# Refining a minibinder against an actinomycete T-box domain-containing protein

Target, a T-box domain-containing protein from Actinomycetes: MPAKPDDLDGLRWHALVVGVDIDGFIEVRPWPSWPDLPHEIEWEAAARLDCLYATRNYDAFGCLFGVMNYAGFRPVAADRGLPPDASEQAQQSFRDADADAGRLWPTWIGWDEIQQVDWNESAEHADARLHRYERDNAGQWILRGKASWSREALEAQGVSMPQPGTAPNIWPDGSVWTNGDVQFRAERLTRRDAIPDEGNWHPVWEVMAVLGRLHGDENCRLVVWFNR

Starting minibinder, 79 residues: MSQLPAATPEEEARLKSLIKQYNASTLEGSKDLRRQIIEILVPVHERSSEEEREYIEFLIGNLDDDEEHTFIDIDFLFG

Predicted structure:
Amino acid sequence: MPAKPDDLDGLRWHALVVGVDIDGFIEVRPWPSWPDLPHEIEWEAAARLDCLYATRNYDAFGCLFGVMNYAGFRPVAADRGLPPDASEQAQQSFRDADADAGRLWPTWIGWDEIQQVDWNESAEHADARLHRYERDNAGQWILRGKASWSREALEAQGVSMPQPGTAPNIWPDGSVWTNGDVQFRAERLTRRDAIPDEGNWHPVWEVMAVLGRLHGDENCRLVVWFNR
Amino acid sequence: MSQLPAATPEEEARLKSLIKQYNASTLEGSKDLRRQIIEILVPVHERSSEEEREYIEFLIGNLDDDEEHTFIDIDFLFG
């Protein structure tokens, strides 16, 4: 979203994005069809990430990059910095970002690395958000969503409400609290839970897959950073 | 103990009403409710301490996620 000088007037507040957003580029290192040609091949920007992914999913950011990692994933590609050989477009966009809030946690991941991810790997602890199940008409427990804290769950355990500003509680994996037709479970997510095959990241993977086929999997990468 | 101590009483009342409707809705049916809740949370975030801002950013991120329904417990949020 373009910023305006006086965007803090009340009517403009919805043009501001509160929270953590991802920025970045898909980069390629085009490998010539004739391998004996000159080798001075540099990374080039192939696509802005926001052309393919313009939303947020904090579990995905945690899983891939260790950002907003409330679910407790072992990140695939955290803390690598902006590649020193990043494309001119990626470097310029990073330099143009706000120094205090717009250049957070730069990292990258290769398409070859994404292809090696174990999507069945579980997070290292139970999701900080309890998983809410509801009993359907057939008596089966059906996952309906998540809850960070729940009076119902706390009452079932006899636990007092936490103090303001308390970090989310991490319950032992496999803990279950049942109250009538509602059940809360402390469960670990898998990486696939955070990044479903047909979810919002799918277009990113499809583009990277095409570029990997054309140039080699090690010659396609996703370079990202975060803003708040 | 409120997780949103910077919220005014009017903001708190509006949030409670909208959150009750949101929790009772489906994810797809909640799009407008989620937007209205976020619209109230943005000014609260502005007035909040750094620690409180982090939690509000987490709430907004969960509400802006169109792949997951995150239920919000009003008693936890407002004590």
């Amino acid at each position: 979203m373009p910023a305006k000088p006086d965007d803090l007037d009340g009517l403009r507040w919805h043009a501001l994005v509160v929270g953590v957003d991802i920025d970045g580029f898909i980069e390629v290192r085009p490998w010539p069809s004739w391998p004996d040609l000159p080798h001075e091949i540099e990374w080039e920007a192939a696509a802005r990430l926001d052309c393919l992914y313009a939303t947020r999913n904090y579990d995905a950011f945690g899983c891939l990059f260790g950002v907003m990692n409330y679910a407790g994933f072992r990140p695939v590609a955290a803390d690598r910095g902006l590649p020193p050989d990043a494309s001119e477009q990626a470097q310029q966009s990073f330099r143009d970002a706000d120094a205090d809030a717009g250049r957070l946690w730069p990292t990258w991941i290769g398409w070859d690395e994404i292809q090696q991810v174990d999507w069945n790997e579980s997070a290292e602890h139970a999701d900080a958000r309890l998983h809410r199940y509801e009993r359907d008409n057939a008596g089966q427990w059906i996952l309906r969503g998540k809850a960070s804290w729940s009076r119902e769950a706390l009452e079932a355990q006899g636990v007092s409400m936490p103090q303001p500003g308390t970090a989310p509680n991490i319950w032992p994996d496999g803990s279950v609290w049942t109250n009538g037709d509602v059940q809360f479970r402390a469960e670990r997510l898998t990486r696939r839970d955070a990044i479903p095959d047909e979810g919002n990241w799918h277009p990113v993977w499809e583009v990277m897959a095409v570029l990997g086929r054309l140039h080699g999997d090690e010659n396609c990468r996703l370079v990202v950073w975060f803003n708040r | 103990m409120s997780q949103l101590p910077a919220a005014t009483p009017e903001e708190e009342a509006r949030l409670k009403s909208l959150i009750k409707q949101y929790n009772a809705s489906t994810l797809e049916g909640s799009k407008d409710l989620r937007r209205q809740i976020i619209e109230i949370l943005v000014p609260v975030h502005e007035r909040s301490s750094e620690e409180e801002r982090e939690y509000i950013e987490f709430l907004i991120g969960n509400l802006d996620d169109d792949e997951e329904h995150t239920f919000i417990d009003i008693d936890f949020l407002f004590g």

The site consisted mostly of target loops, with a nonpolar patch at Val18, a polar stretch around Arg56 and Asn57, a strand carrying Lys146, and a hydrophobic surface around Trp149. All structures and changes in binding were computed, not measured.

## 1. F58W, D65Y and F76M

Judged against the starting design, F58W, D65Y and F76M conferred greatly diminished predicted binding. Originally, binder Phe58 lay against target Tyr70, binder Asp65 against target Asn57, and binder Phe76 against target Trp149, Met161 and Pro162. The candidate could not be placed reliably, leaving the cause unresolved.

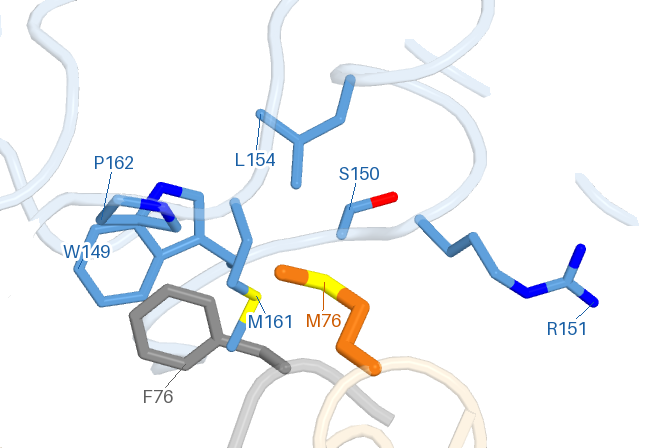
F76M near target Trp149, Met161 and Pro162, with the old side chain gray, the new one orange and target residues blue. Dashes in these pictures mark polar contacts in a single prediction; a bond that most other predictions lack is treated as absent in the text.

## 2. I37L and H45F

Together, I37L and H45F raised predicted affinity, and this candidate became the current lead. Both sat in the binder's second helix, where position 37 made no lasting target contact. Phe45, like the histidine before it, rested on target Val18. A nonpolar ring plausibly suited valine better, although neither mutation was tested alone.

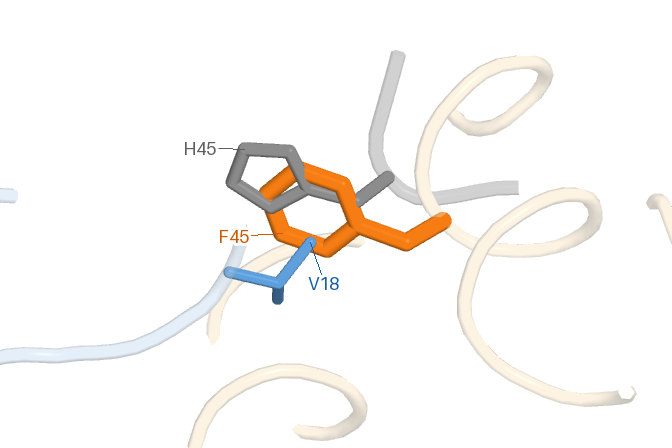
H45F beside target Val18.

## 3. M1W, D64H and E67R

The M1W, D64H, E67R variant was predicted to engage the target far less strongly than the current lead. Binder His64 lost aspartate's salt bridge to target Arg56. In the following loop, Arg67 gained one with target Asp59 but lost target Asn200, suggesting a poor trade. The binder's first residue moved from target Pro164 to Met161.

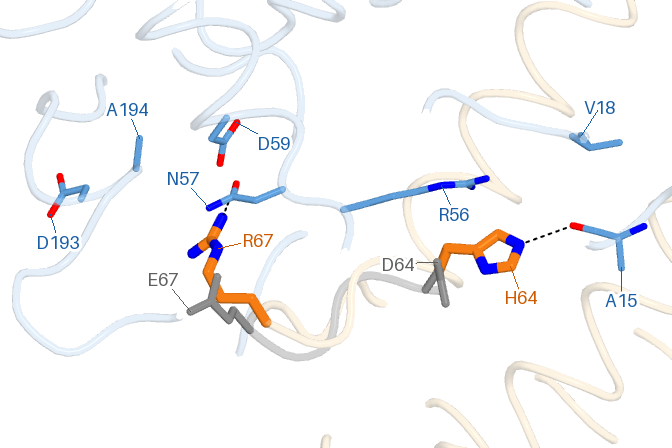
E67R and D64H near target Arg56, Asn57 and Asp59.

## 4. I38T and V42N

Carrying I38T and V42N, the binder was predicted to bind worse than the current lead. In its second helix, position 38 had no persistent target partner, while Asn42 traded valine's contacts with target His14 and Val18 for Leu16 and Val17. A polar amide may have suited those greasy neighbors poorly.

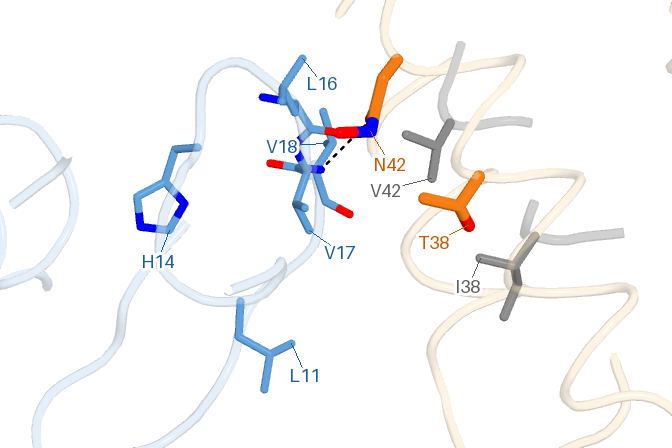
V42N and I38T near target His14, Leu16, Val17 and Val18.

## 5. E67D and E68T

Swapping in E67D and E68T left a weaker predicted binder. Its Asp67 still hydrogen-bonded to target Asn57 and Asn200, and its Thr68 still touched target Lys146. However, binder Asp66 lost its bond to target Asn200, so the shorter side chains may have unsettled the loop.

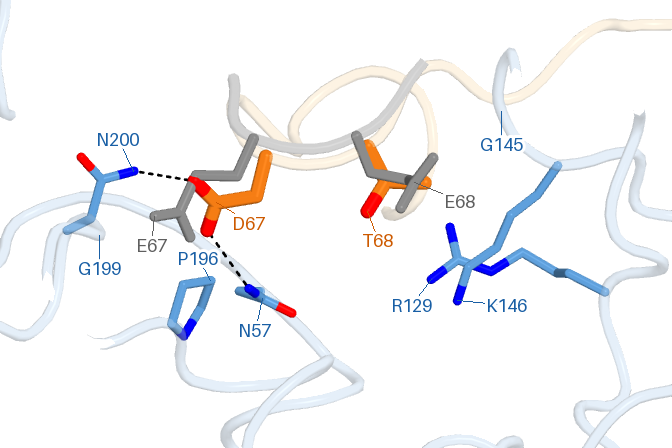
E67D and E68T near target Asn57, Lys146 and Asn200.

## 6. E57Q, N62E and D73S

Against the current lead, E57Q, N62E and D73S sharply diminished predicted binding. Neutralizing binder Glu57, in the third helix, removed its salt bridge to target Arg228. Binder Glu62 hydrogen-bonded to target Ser148 instead of Arg129, and binder Ser73 lost the bond to target Arg151's backbone. The pose also shifted, so several losses probably contributed.

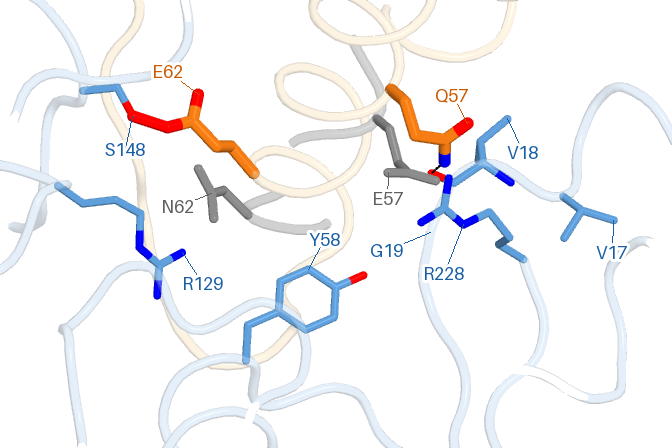
E57Q and N62E near target Arg129, Ser148 and Arg228.

## 7. I60E, E67Y and F76Y

Combined, I60E, E67Y and F76Y greatly lowered predicted affinity. Binder Ile60 had covered target Val18, whereas glutamate only grazed Leu16 and Val17 in a shifted pose. Placing charge by this nonpolar patch was a plausible cost. Binder Tyr67 hydrogen-bonded to target Thr55 and Asn200 but no longer Asn57, while binder Tyr76 kept phenylalanine's partners.

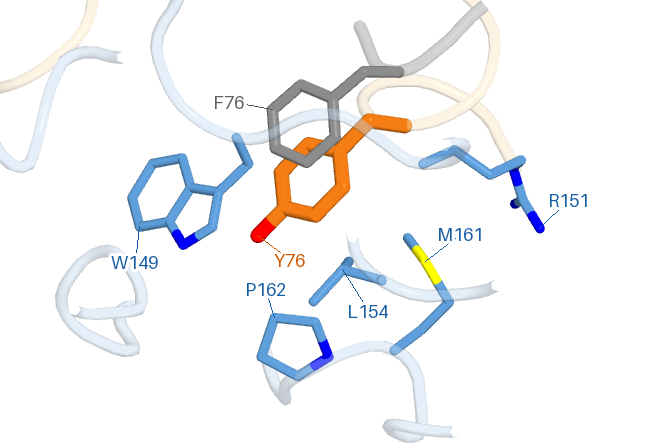
F76Y among target Trp149, Leu154, Met161 and Pro162.

## 8. E67R and F71L

The E67R, F71L variant was modelled as engaging the target much less strongly than the current lead. Binder Glu67 had hydrogen-bonded to target Asn57 and Asn200, and binder Phe71 had leaned on target Arg132 and Arg144. Charge reversal or loss of the ring could have mattered, but no trustworthy pose emerged.

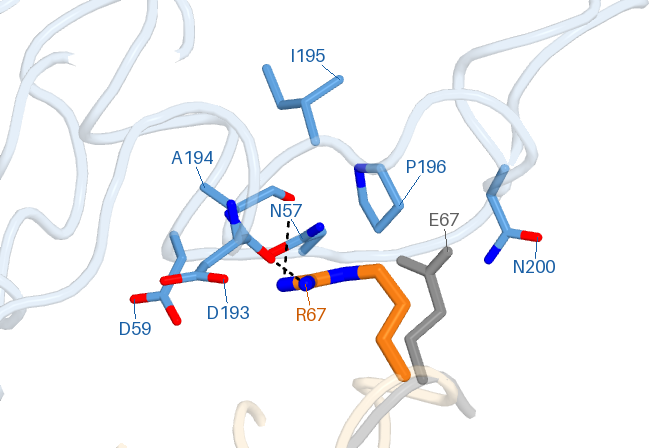
E67R near target Asn57, Asp59 and Asn200.

## 9. Y22Q, D32E and Y55F

With Y22Q, D32E and Y55F, the binder was predicted to bind better, and this candidate became the current lead, retaining I37L and H45F. Binder positions 22 and 32 made no sustained target contact. Phe55, in the third helix, stayed on target Trp149, where shedding a hydroxyl may have helped.

The pose shifted too: binder Phe58 reached target Trp149, and binder Phe45 and Ile60 settled on target Val17. No single mutation could be credited.

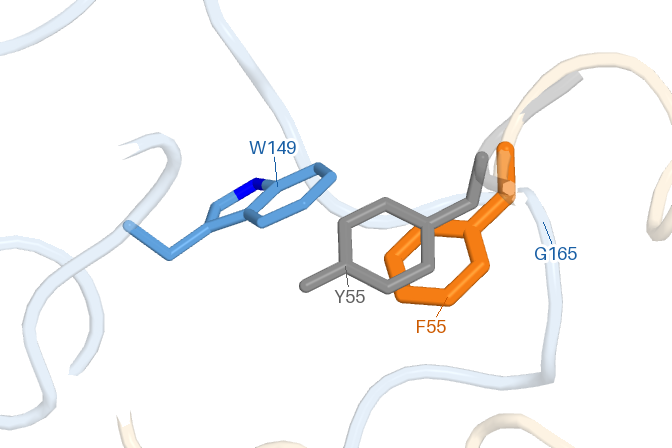
Y55F near target Trp149 and Gly165, with the old binder laid onto the new pose.

## 10. P5R, F58G and F76H

Introducing P5R, F58G and F76H left a far weaker predicted binder. Glycine erased binder Phe58's packing against target Tyr70, Ala128, Ser148 and Trp149, and probably loosened the third helix. The more polar binder His76 kept target Trp149 but lost Leu154, while binder Arg5 gave up proline's contact with target Pro164.

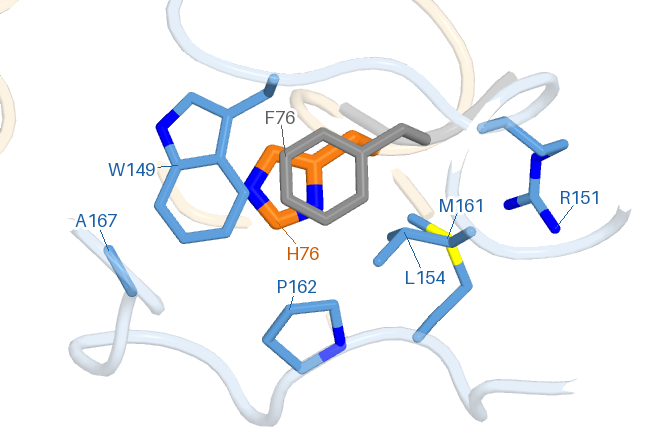
F76H near target Trp149, Leu154, Met161 and Pro162.

## 11. F45Y, D65Y and F71H

Relative to the current lead, F45Y, D65Y and F71H conferred much poorer predicted binding. Binder Tyr65 formed new hydrogen bonds but forfeited aspartate's salt bridge to target Arg129. Binder His71 lost target Arg144 and Gly145, and position 45 slid from target Val17 to Leu16. The new bonds apparently did not compensate.

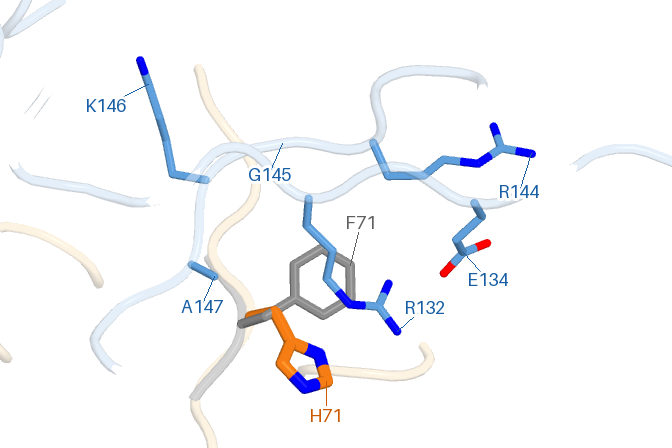
F71H near target Arg132, Arg144 and Lys146.

## 12. D65E and D75R

The pair D65E and D75R lowered predicted affinity. Binder Glu65 preserved aspartate's contacts with target Tyr58 and Arg129. In the binder's last helix, Arg75 gained a salt bridge to target Glu155 but brought positive charge close to target Arg151, and repulsion may have outweighed the gain.

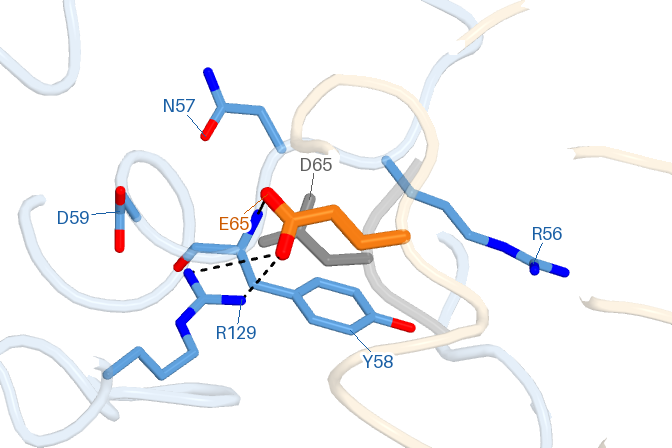
D65E near target Tyr58 and Arg129.

## 13. S2R, G61Y and N62Q

The S2R, G61Y, N62Q variant was expected to engage the target less strongly than the current lead. Binder Arg2 found no lasting partner, and binder Gln62 kept asparagine's bond to target Ser148. Binder Tyr61 added packing against target Val17, Gly19 and Met68, but binder Phe58 lost target Trp149, perhaps displaced by the added bulk.

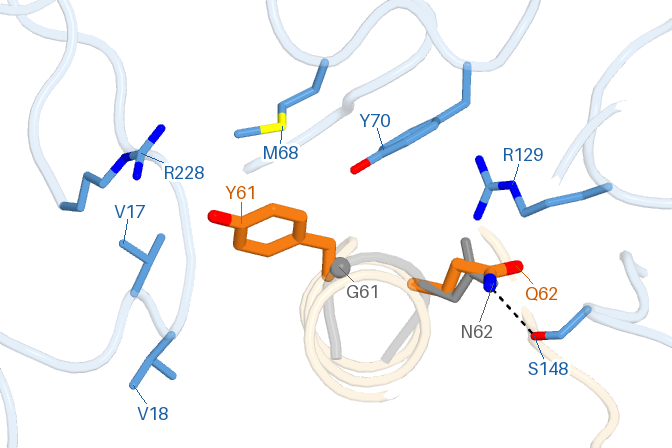
G61Y and N62Q near target Val17, Met68, Arg129 and Ser148.

## 14. E54A, N62S and E67D

Carrying E54A, N62S and E67D, the binder was computed to bind worse than the current lead. Its position 54 had little target contact either way. Binder Ser62 lost the hydrogen bond to target Ser148, and binder Asp67 lost that to target Thr55. Both side chains may have been too short.

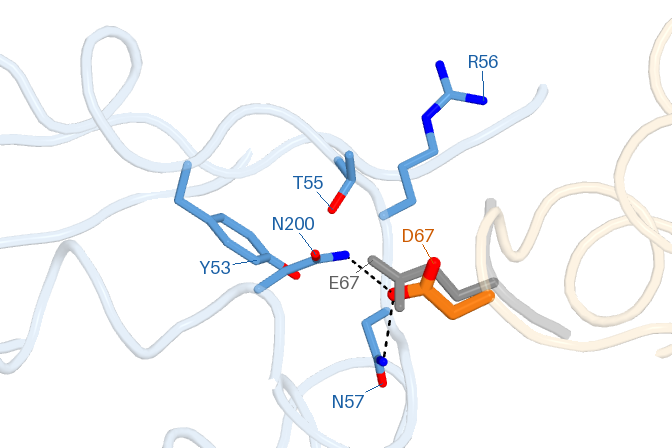
E67D near target Thr55, Asn57 and Asn200.

## 15. E51D and T70I

Swapping in E51D and T70I produced a much weaker predicted binder. Both positions had only brushed the target. Now binder Asp51 made a backbone hydrogen bond with target Gly165, and binder Ile70 rested on target Arg129. Binder Asp64 and Asp65 lost interactions with target Tyr58, but the contacts did not explain so large a drop.

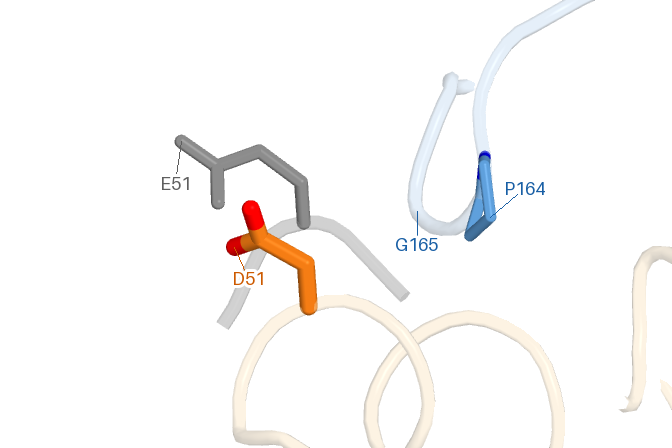
E51D beside target Pro164 and Gly165.

## 16. S2W and E67L

Judged against the current lead, S2W and E67L diminished predicted binding. Binder Trp2 reached target Met161, and the pose shifted. Binder Leu67 touched target Pro196 but could not replace glutamate's hydrogen bonds to target Thr55, Asn57 and Asn200, a likely cost.

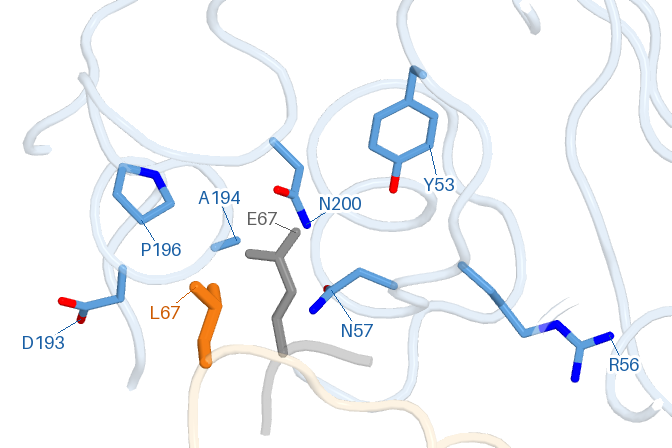
E67L near target Asn57, Pro196 and Asn200.

## 17. E51N, E68D and F71H

Together, E51N, E68D and F71H lowered predicted affinity. Binder Asn51 remained peripheral, and binder Asp68 gained salt bridges to target Arg129 and Lys146. Yet binder His71 again lost target Arg144 and Gly145, and binder Phe58 and Asn62 lost target Ser148, possibly outweighing those gains.

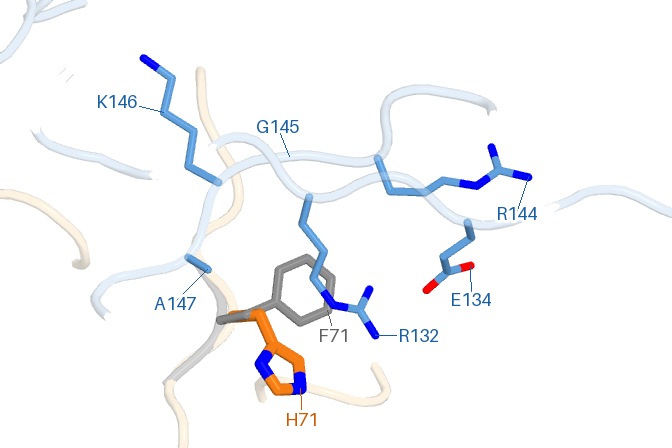
F71H near target Arg132, Arg144 and Gly145.

## The resulting design

Candidate 9 was the best overall, carrying Y22Q, D32E, I37L, H45F and Y55F. It had a confidently modelled interface and far better predicted binding than the starting design.

Final sequence: MSQLPAATPEEEARLKSLIKQQNASTLEGSKELRRQLIEILVPVFERSSEEEREFIEFLIGNLDDDEEHTFIDIDFLFG

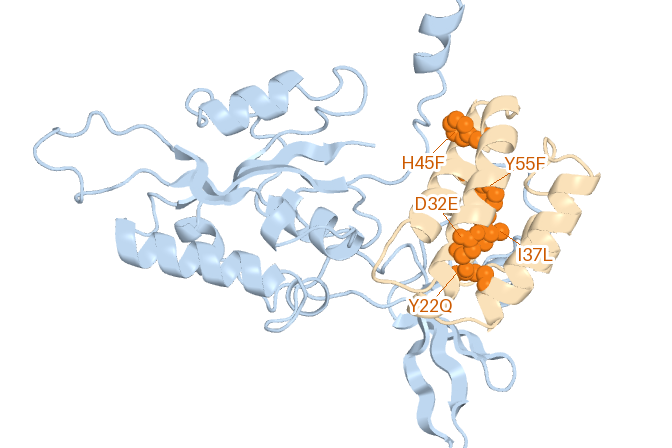
The final complex, with the target pale blue, the binder pale orange and side chains that differ from the start as orange spheres.

## What this target wants

Because mutations always came in groups, these preferences are inferences. The predictions favored nonpolar binder side chains on the hydrophobic patches: Phe45 and Ile60 on target Val17, and Phe55, Phe58 and Phe76 around target Trp149. They also favored binder Phe71 against target Arg132 and Arg144, with its backbone bonded to target Lys146.

Elsewhere, the favored design paired binder Glu57, Asp64 and Asp65 with target Arg228, Arg56 and Arg129, respectively. Binder Asn62 hydrogen-bonded to target Ser148, and binder Glu67 to target Thr55, Asn57 and Asn200. Every candidate replacing either residue fared worse.

The predictions argued against removing those acids, adding positive charge near target Arg151, putting charge or histidine in place of the nonpolar anchors, and adding bulk at binder position 61. Extra contacts often accompanied weaker predicted binding, whereas both gains combined a less polar aromatic ring at an existing contact with mutations that had no lasting target partner.